The starting design is a 71-residue minibinder that sits against the β-strands of its target, a COG3650 family protein from Novosphingobium.

Target sequence: MPGDAADHRPWNGITAQETVHFMGTEPFWNGTVGPRGLTYATPGDEKGETAPVTRFAGRGGVSFSGVLSDKPTTLVVTPGECSDGMSDARYPFIVTLRIGETTLKGCGWTDREPRSRTGG

Starting binder sequence: QSLVELFESIGFFELEGEITDKQLRTALELMLDNHAEKYGNAIVWVHDGFSYRIYKEKGRIVVESEPIKNN

Here is the predicted structure of the unmutated complex.
Amino acid sequence: MPGDAADHRPWNGITAQETVHFMGTEPFWNGTVGPRGLTYATPGDEKGETAPVTRFAGRGGVSFSGVLSDKPTTLVVTPGECSDGMSDARYPFIVTLRIGETTLKGCGWTDREPRSRTGG
Amino acid sequence: QSLVELFESIGFFELEGEITDKQLRTALELMLDNHAEKYGNAIVWVHDGFSYRIYKEKGRIVVESEPIKNN
């Protein structure tokens, strides 16, 4: 983490072998990203579209770069409590997906860092 | 120098394949937006005796550094 003199590594909260599940609610979208690529789905295309991605880990999180529907695509996952705005669920990751000129915001989780319910 | 070479040299990421300067710029913009939701407008880290911070200002990405005292 920032401010630690021994901290020479990018954020490692999500490994290259893990699958990140993500979703957003305005508009509704969902998917996964990991070693098998990035799958992006909507209510109008529930099976979604899958593409290979290049992963890299930075200080602000993990990003995945590729192409969906012939458009440059970047998905970024960062640590931070996230709310879907519709329920009392809390998610451990903030997800932003850029497809071409469109930017979508949502939340994410993994098997090791699952969603939870607020304490109250 | 390329943006990728710069950010690698200041320890922002370790190289895990090839990305373009444009892909990195997009990732940095989105990472900063996400980071600001919980932590503040800057990402801060240390590398090779320096403390670095990166943030957005009027649509530009700014990088600042200073030596750390307890190096």

The binder's second helix lies across target F56, V76, T78 and T96, while its first strand and the flanking loops follow target T54 to R59. All structures and outcomes here are computed from models of the interface, not measured. Residues belong to the binder unless marked as the target's.

The first candidate combines A27->R and L30->N in the second helix, where A27 rests on target F56 and L30 on target T74, V76, T96 and R98. Against the parent sequence, the pair is predicted to make a far poorer binder. The pose changes, with R27 reaching target G120 and N30 finding no steady partner. A long charged side chain and a small polar one probably suit this largely nonpolar patch badly.

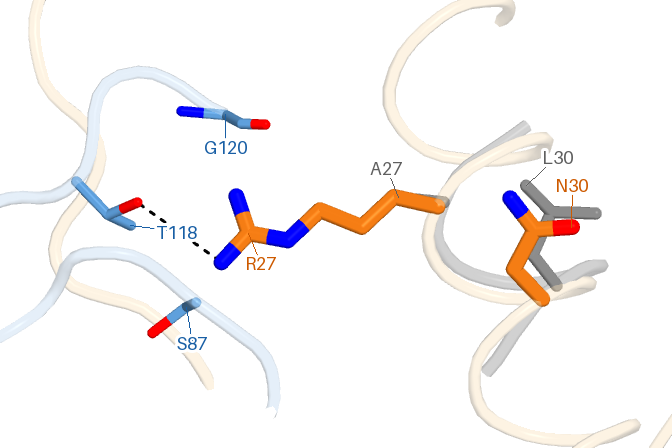
A27->R and L30->N near target S87, T118 and G120, with the parent laid onto the new pose (old side chains gray, new ones orange, target residues blue). Dashes in these pictures mark polar contacts in a single prediction; a bond that most other predictions lack is treated as absent in the text.

F13->L alters a first-strand contact with target F56, and E16->D shortens a loop residue salt-bridged to target R55. Modelled binding is stronger than the parent's, and both mutations are carried forward. L13 still meets target F56, now joined by L15, while D16 keeps the salt bridge and adds a backbone hydrogen bond to target R55. N34 also gains a bond to target K105. Closer backbone pairing may explain the gain, though neither mutation can be credited alone.

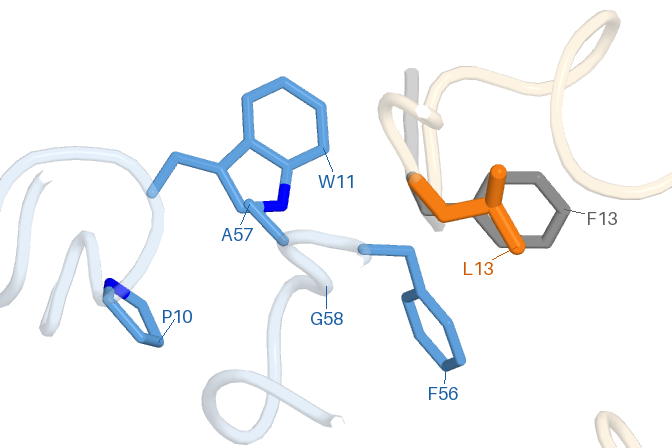
F13->L beside target P10, W11 and F56.

Next come F12->L, E14->D and Q23->L. In the parent, loop residue F12 lies on target G58 and R59, E14 pairs with the backbone of target A57, and helical Q23 touches target S65. The computational screen predicts greatly weakened binding. No reliable pose emerges, so contacts cannot explain the loss.

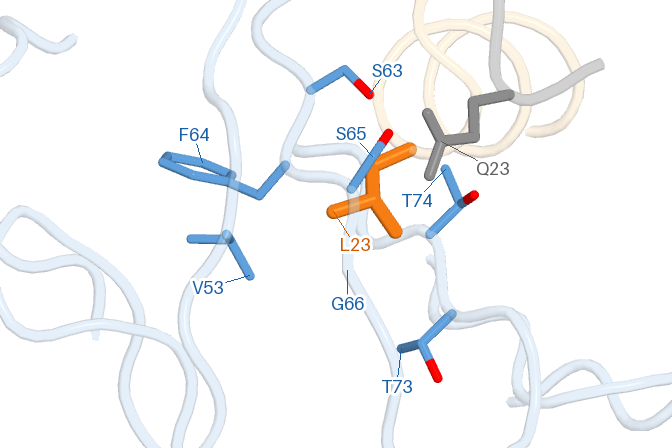
Q23->L, laid onto the parent's pose, near target S63, S65 and T74.

F12->Y and Q23->L revisit two of those sites, together with I19->H at a loop contact with target T54 and F56. This mutant should bind far less avidly than the parent sequence. Yet all three positions keep their partners, and Y12 adds a hydrogen bond to the backbone of target G60. The contacts leave the result unexplained, although placing polar histidine against target F56 may be costly.

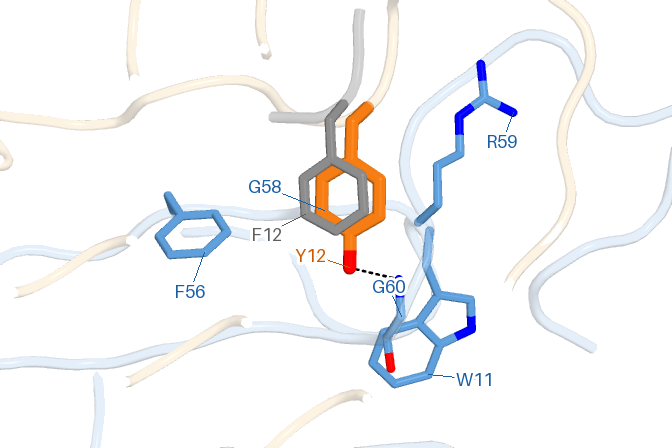
F12->Y beside target G58, R59 and G60.

E14->L, at the strand pairing with target A57, accompanies the helix mutations M31->T and N34->Y. M31 nestles among target F56, G60 to S63 and V76, while N34 hydrogen-bonds to target T78, T96 and K105. The combination probably impairs binding, by prediction. L14 preserves the backbone bond, but T31 only grazes target V76, and Y34 trades its hydrogen bonds for packing. New contacts from H35 apparently cannot make up for the vacated space and lost polar network.

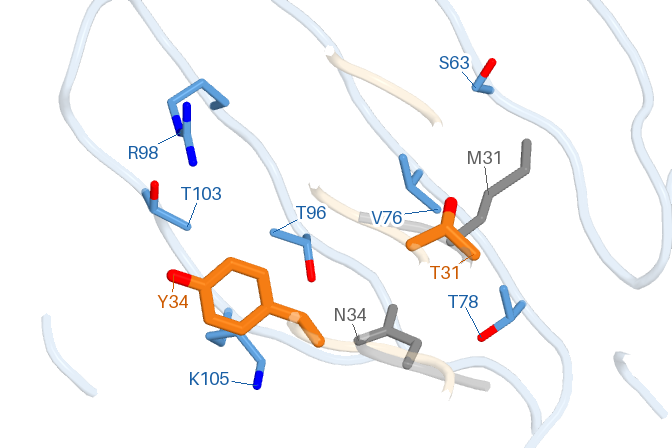
N34->Y and M31->T among target V76, T78, T96 and K105.

L30->N returns with V44->L. The parent's L30 covers target V76, T96 and R98, whereas V44, in the second strand, merely brushes target G3 and A5. Predicted binding goes down sharply. N30 stays against target V76 and T96, and L44 has no lasting contact. Since V44 was peripheral, the likelier cause is an amide replacing leucine on a nonpolar surface.

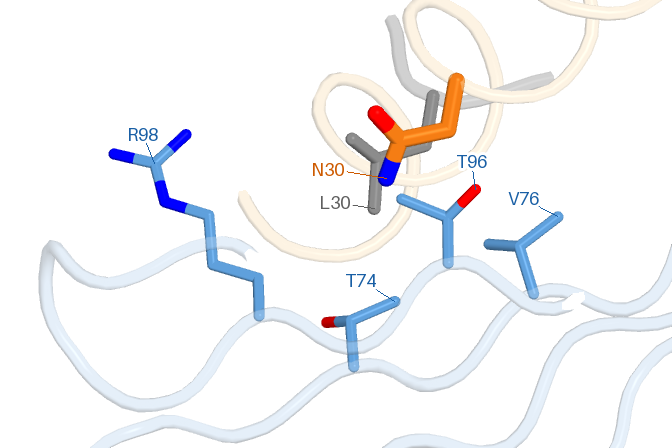
L30->N facing target T74, V76, T96 and R98.

Further along the helix, N34->T changes the hydrogen-bonding asparagine, and E37->P replaces a glutamate salt-bridged to target K105. Compared with the parent sequence, a much poorer binder is predicted. T34 retains a hydrogen bond only to target T96, P37 makes no steady contact, and K38 lets go of target E81 and I94. Proline, which lacks a backbone NH, may also distort the helix.

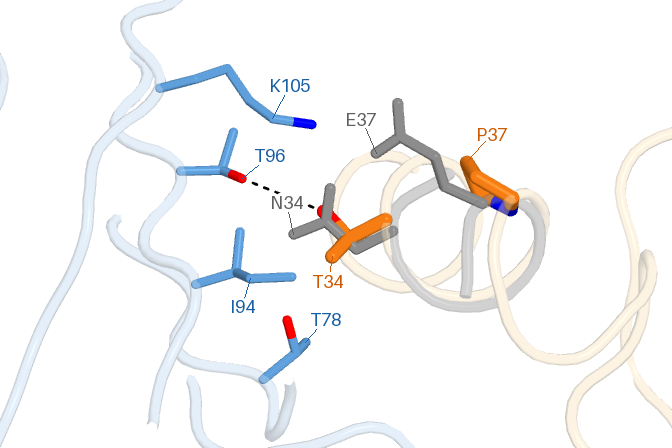
N34->T and E37->P near target T78, I94, T96 and K105.

Another candidate joins E14->D, opposite target A57, with L24->Y and Y39->R. In the parent's helix, L24 leans on target F56 and Y39 hydrogen-bonds to the backbone of target P79. Computed binding is far weaker than the parent's. The binder cannot be placed with confidence, so crowding by the larger Y24 is only a conjecture.

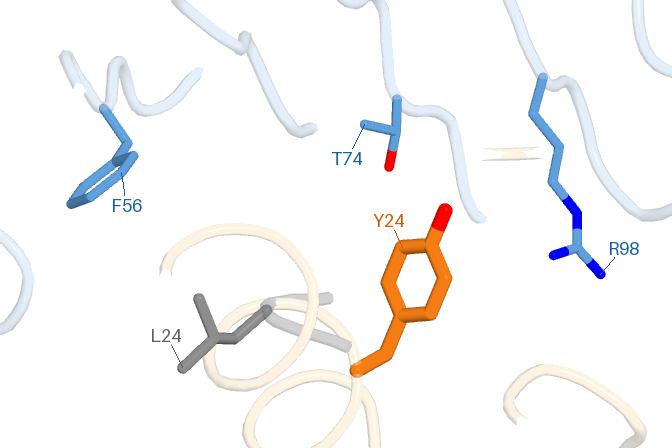
L24->Y with target F56, T74 and R98.

L13->I and L24->Q change two leucines that touch target F56, while Q23->K changes the contact with target S65. The screen predicts that these mutations weaken binding severely. Again there is no dependable pose to interpret, though glutamine would plausibly erode the hydrophobic cluster around the target's ring.

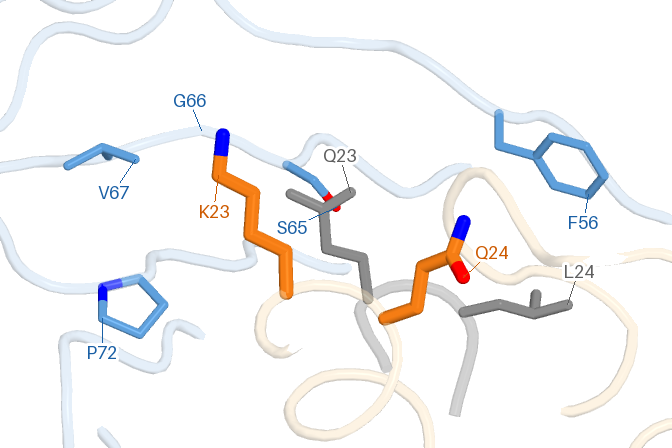
Q23->K and L24->Q near target F56, S65 and G66.

F12->A and N34->S shrink the ring lying on target G58 and R59 and the amide bonded to target T78, T96 and K105. The mutant is expected to bind much less avidly than its parent. A12 hardly reaches the target, neighboring G11 loses its backbone bond to target R59, and S34 holds only target T78. Both ends of the interface appear to loosen.

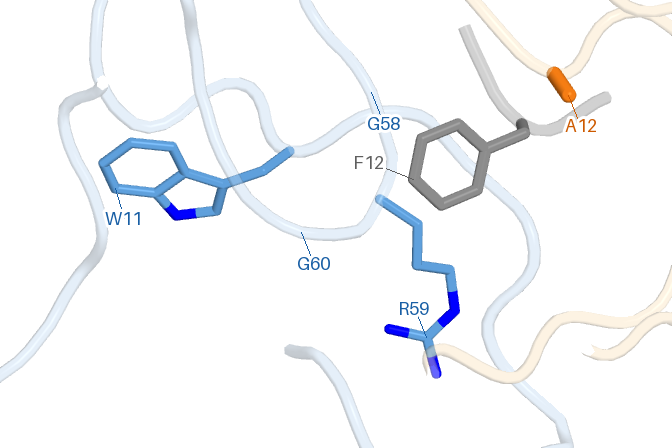
F12->A beside target W11, G58, R59 and G60.

F12->E comes with M31->Y and I43->L. Both F12 and second-strand I43 touch target R59, and M31 fills the space between target F56 and V76. In the models, this set probably impairs binding greatly. E12 shifts to target H8, Y31 touches only target G60 and T78, and L43 loses steady contact. A rigid ring may be unable to follow flexible methionine into its niche, although the lost packing on target R59 could matter as much.

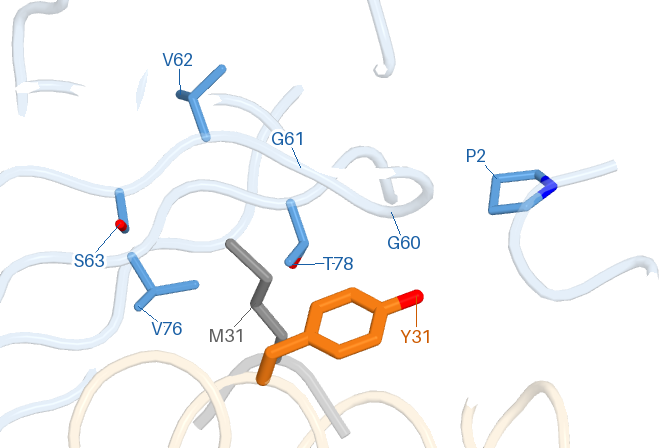
M31->Y among target G60, V62, V76 and T78.

F12->K and D16->M alter the loops at either end of the first strand, which hold target R59 and R55, respectively. Computed binding drops steeply. K12 turns to target H8 and P10, and M16 to target P35, giving up both backbone pairings and the salt bridge of D16. Lysine may be repelled by target R59, and methionine offers no charge to target R55.

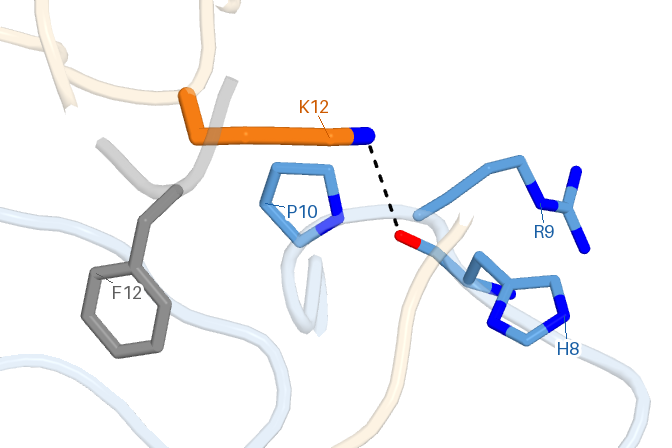
F12->K near target H8, R9 and P10, with the parent laid onto the new pose.

E37->G replaces the charged partner of target K105, and I43->V trims a side chain resting on target R59. The pair is predicted to leave a far poorer binder than the parent sequence. G37 has no stable contact, V43 scarcely meets target R59, and G11 and F12 lose their backbone bonds to that arginine. Glycine may weaken the helix while the shorter valine supports the arginine less well.

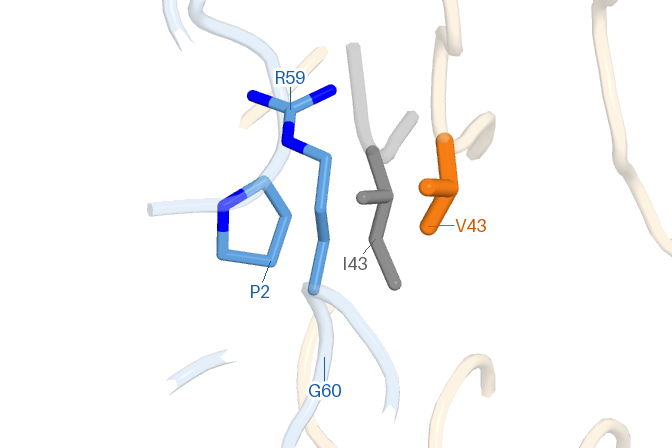
I43->V beside target P2, R59 and G60.

G17->D, L30->I and W45->F span three regions. Loop residue G17 skims target T54, L30 covers target V76, T96 and R98, and second-strand W45 lies against target R59. Predicted binding is stronger than the parent's, and all three mutations are carried forward. D17 rests on target T54 and hydrogen-bonds to the backbone of target R55, I30 keeps target V76 and T96, and F45 keeps target R59. The new loop bond may outweigh contacts lost by L15, E18 and I19, but no mutation is tested alone.

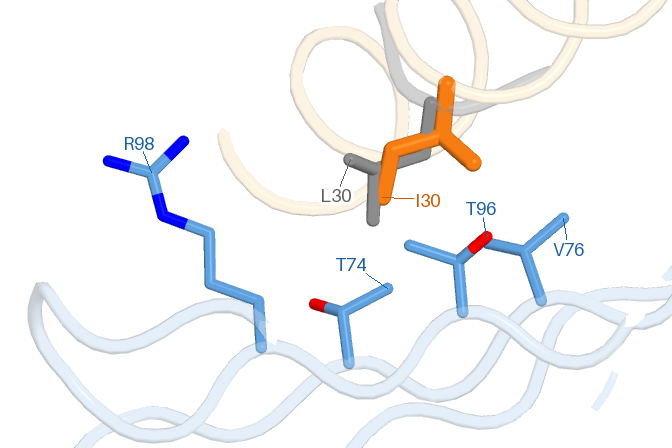
L30->I facing target T74, V76, T96 and R98.

On this new parent, I19->P, K38->E and V46->E change residues that touch target F56, target E81 and I94, and target H8, respectively. The screen predicts much weaker binding. P19 still meets target F56, but E38 and E46 only graze target M1 and H8. Charge reversal plausibly contributes, because glutamate cannot replace lysine as a hydrogen-bond donor to the backbone of target E81.

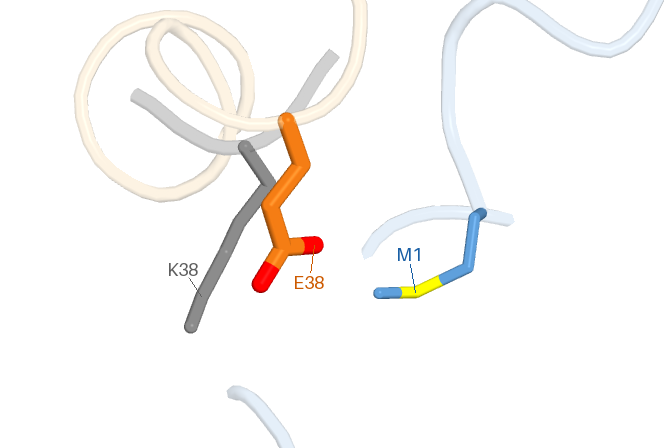
K38->E near target M1, with the parent laid onto the new pose.

E14->D, I19->P and L24->A alter the strand residue touching target P10 and A57 and two side chains around target F56. This mutant should bind less avidly than the parent sequence. D14 and P19 keep those partners, but A24 scarcely reaches target F56, and M31 loses contact with it. Thinner packing around that ring is a likely cause.

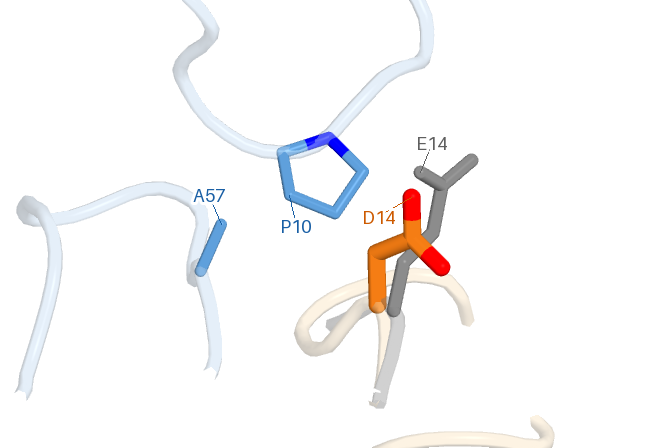
E14->D beside target P10 and A57.

The best design overall carries F13->L, E16->D, G17->D, L30->I and W45->F. Its interface is modelled with confidence, and it is predicted to bind far better than the starting design.

Final binder sequence: QSLVELFESIGFLELDDEITDKQLRTALEIMLDNHAEKYGNAIVFVHDGFSYRIYKEKGRIVVESEPIKNN

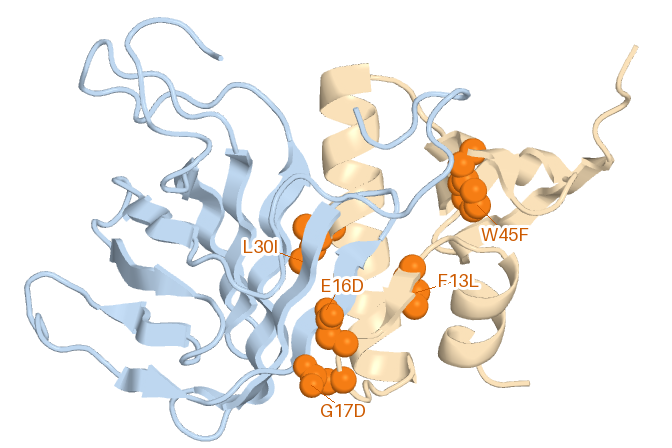
The final complex, with the target pale blue, the binder pale orange and side chains that differ from the start as orange spheres.

Because every candidate combines mutations, preferences at single positions remain inferences. The predictions favor a hydrophobic center, with L13, I19, L24, A27 and flexible M31 around target F56, and isoleucine or leucine at binder position 30 over target V76 and T96. Along the edge, they favor backbone pairing by F12, E14 and D16, aspartates at binder positions 16 and 17 near target R55, and rings at F12 and F45 against target R59, with I43 retained. Toward the end of the helix, they favor specific polar partners: N34 for target T78, T96 and K105, acidic E37 for target K105, and the donors K38 and Y39 for the backbone of target E81 and P79. They disfavor candidates that replace F12, put polar or poorly sized side chains in the hydrophobic center, reverse the charge of K38, or bring proline or glycine into the helix at E37.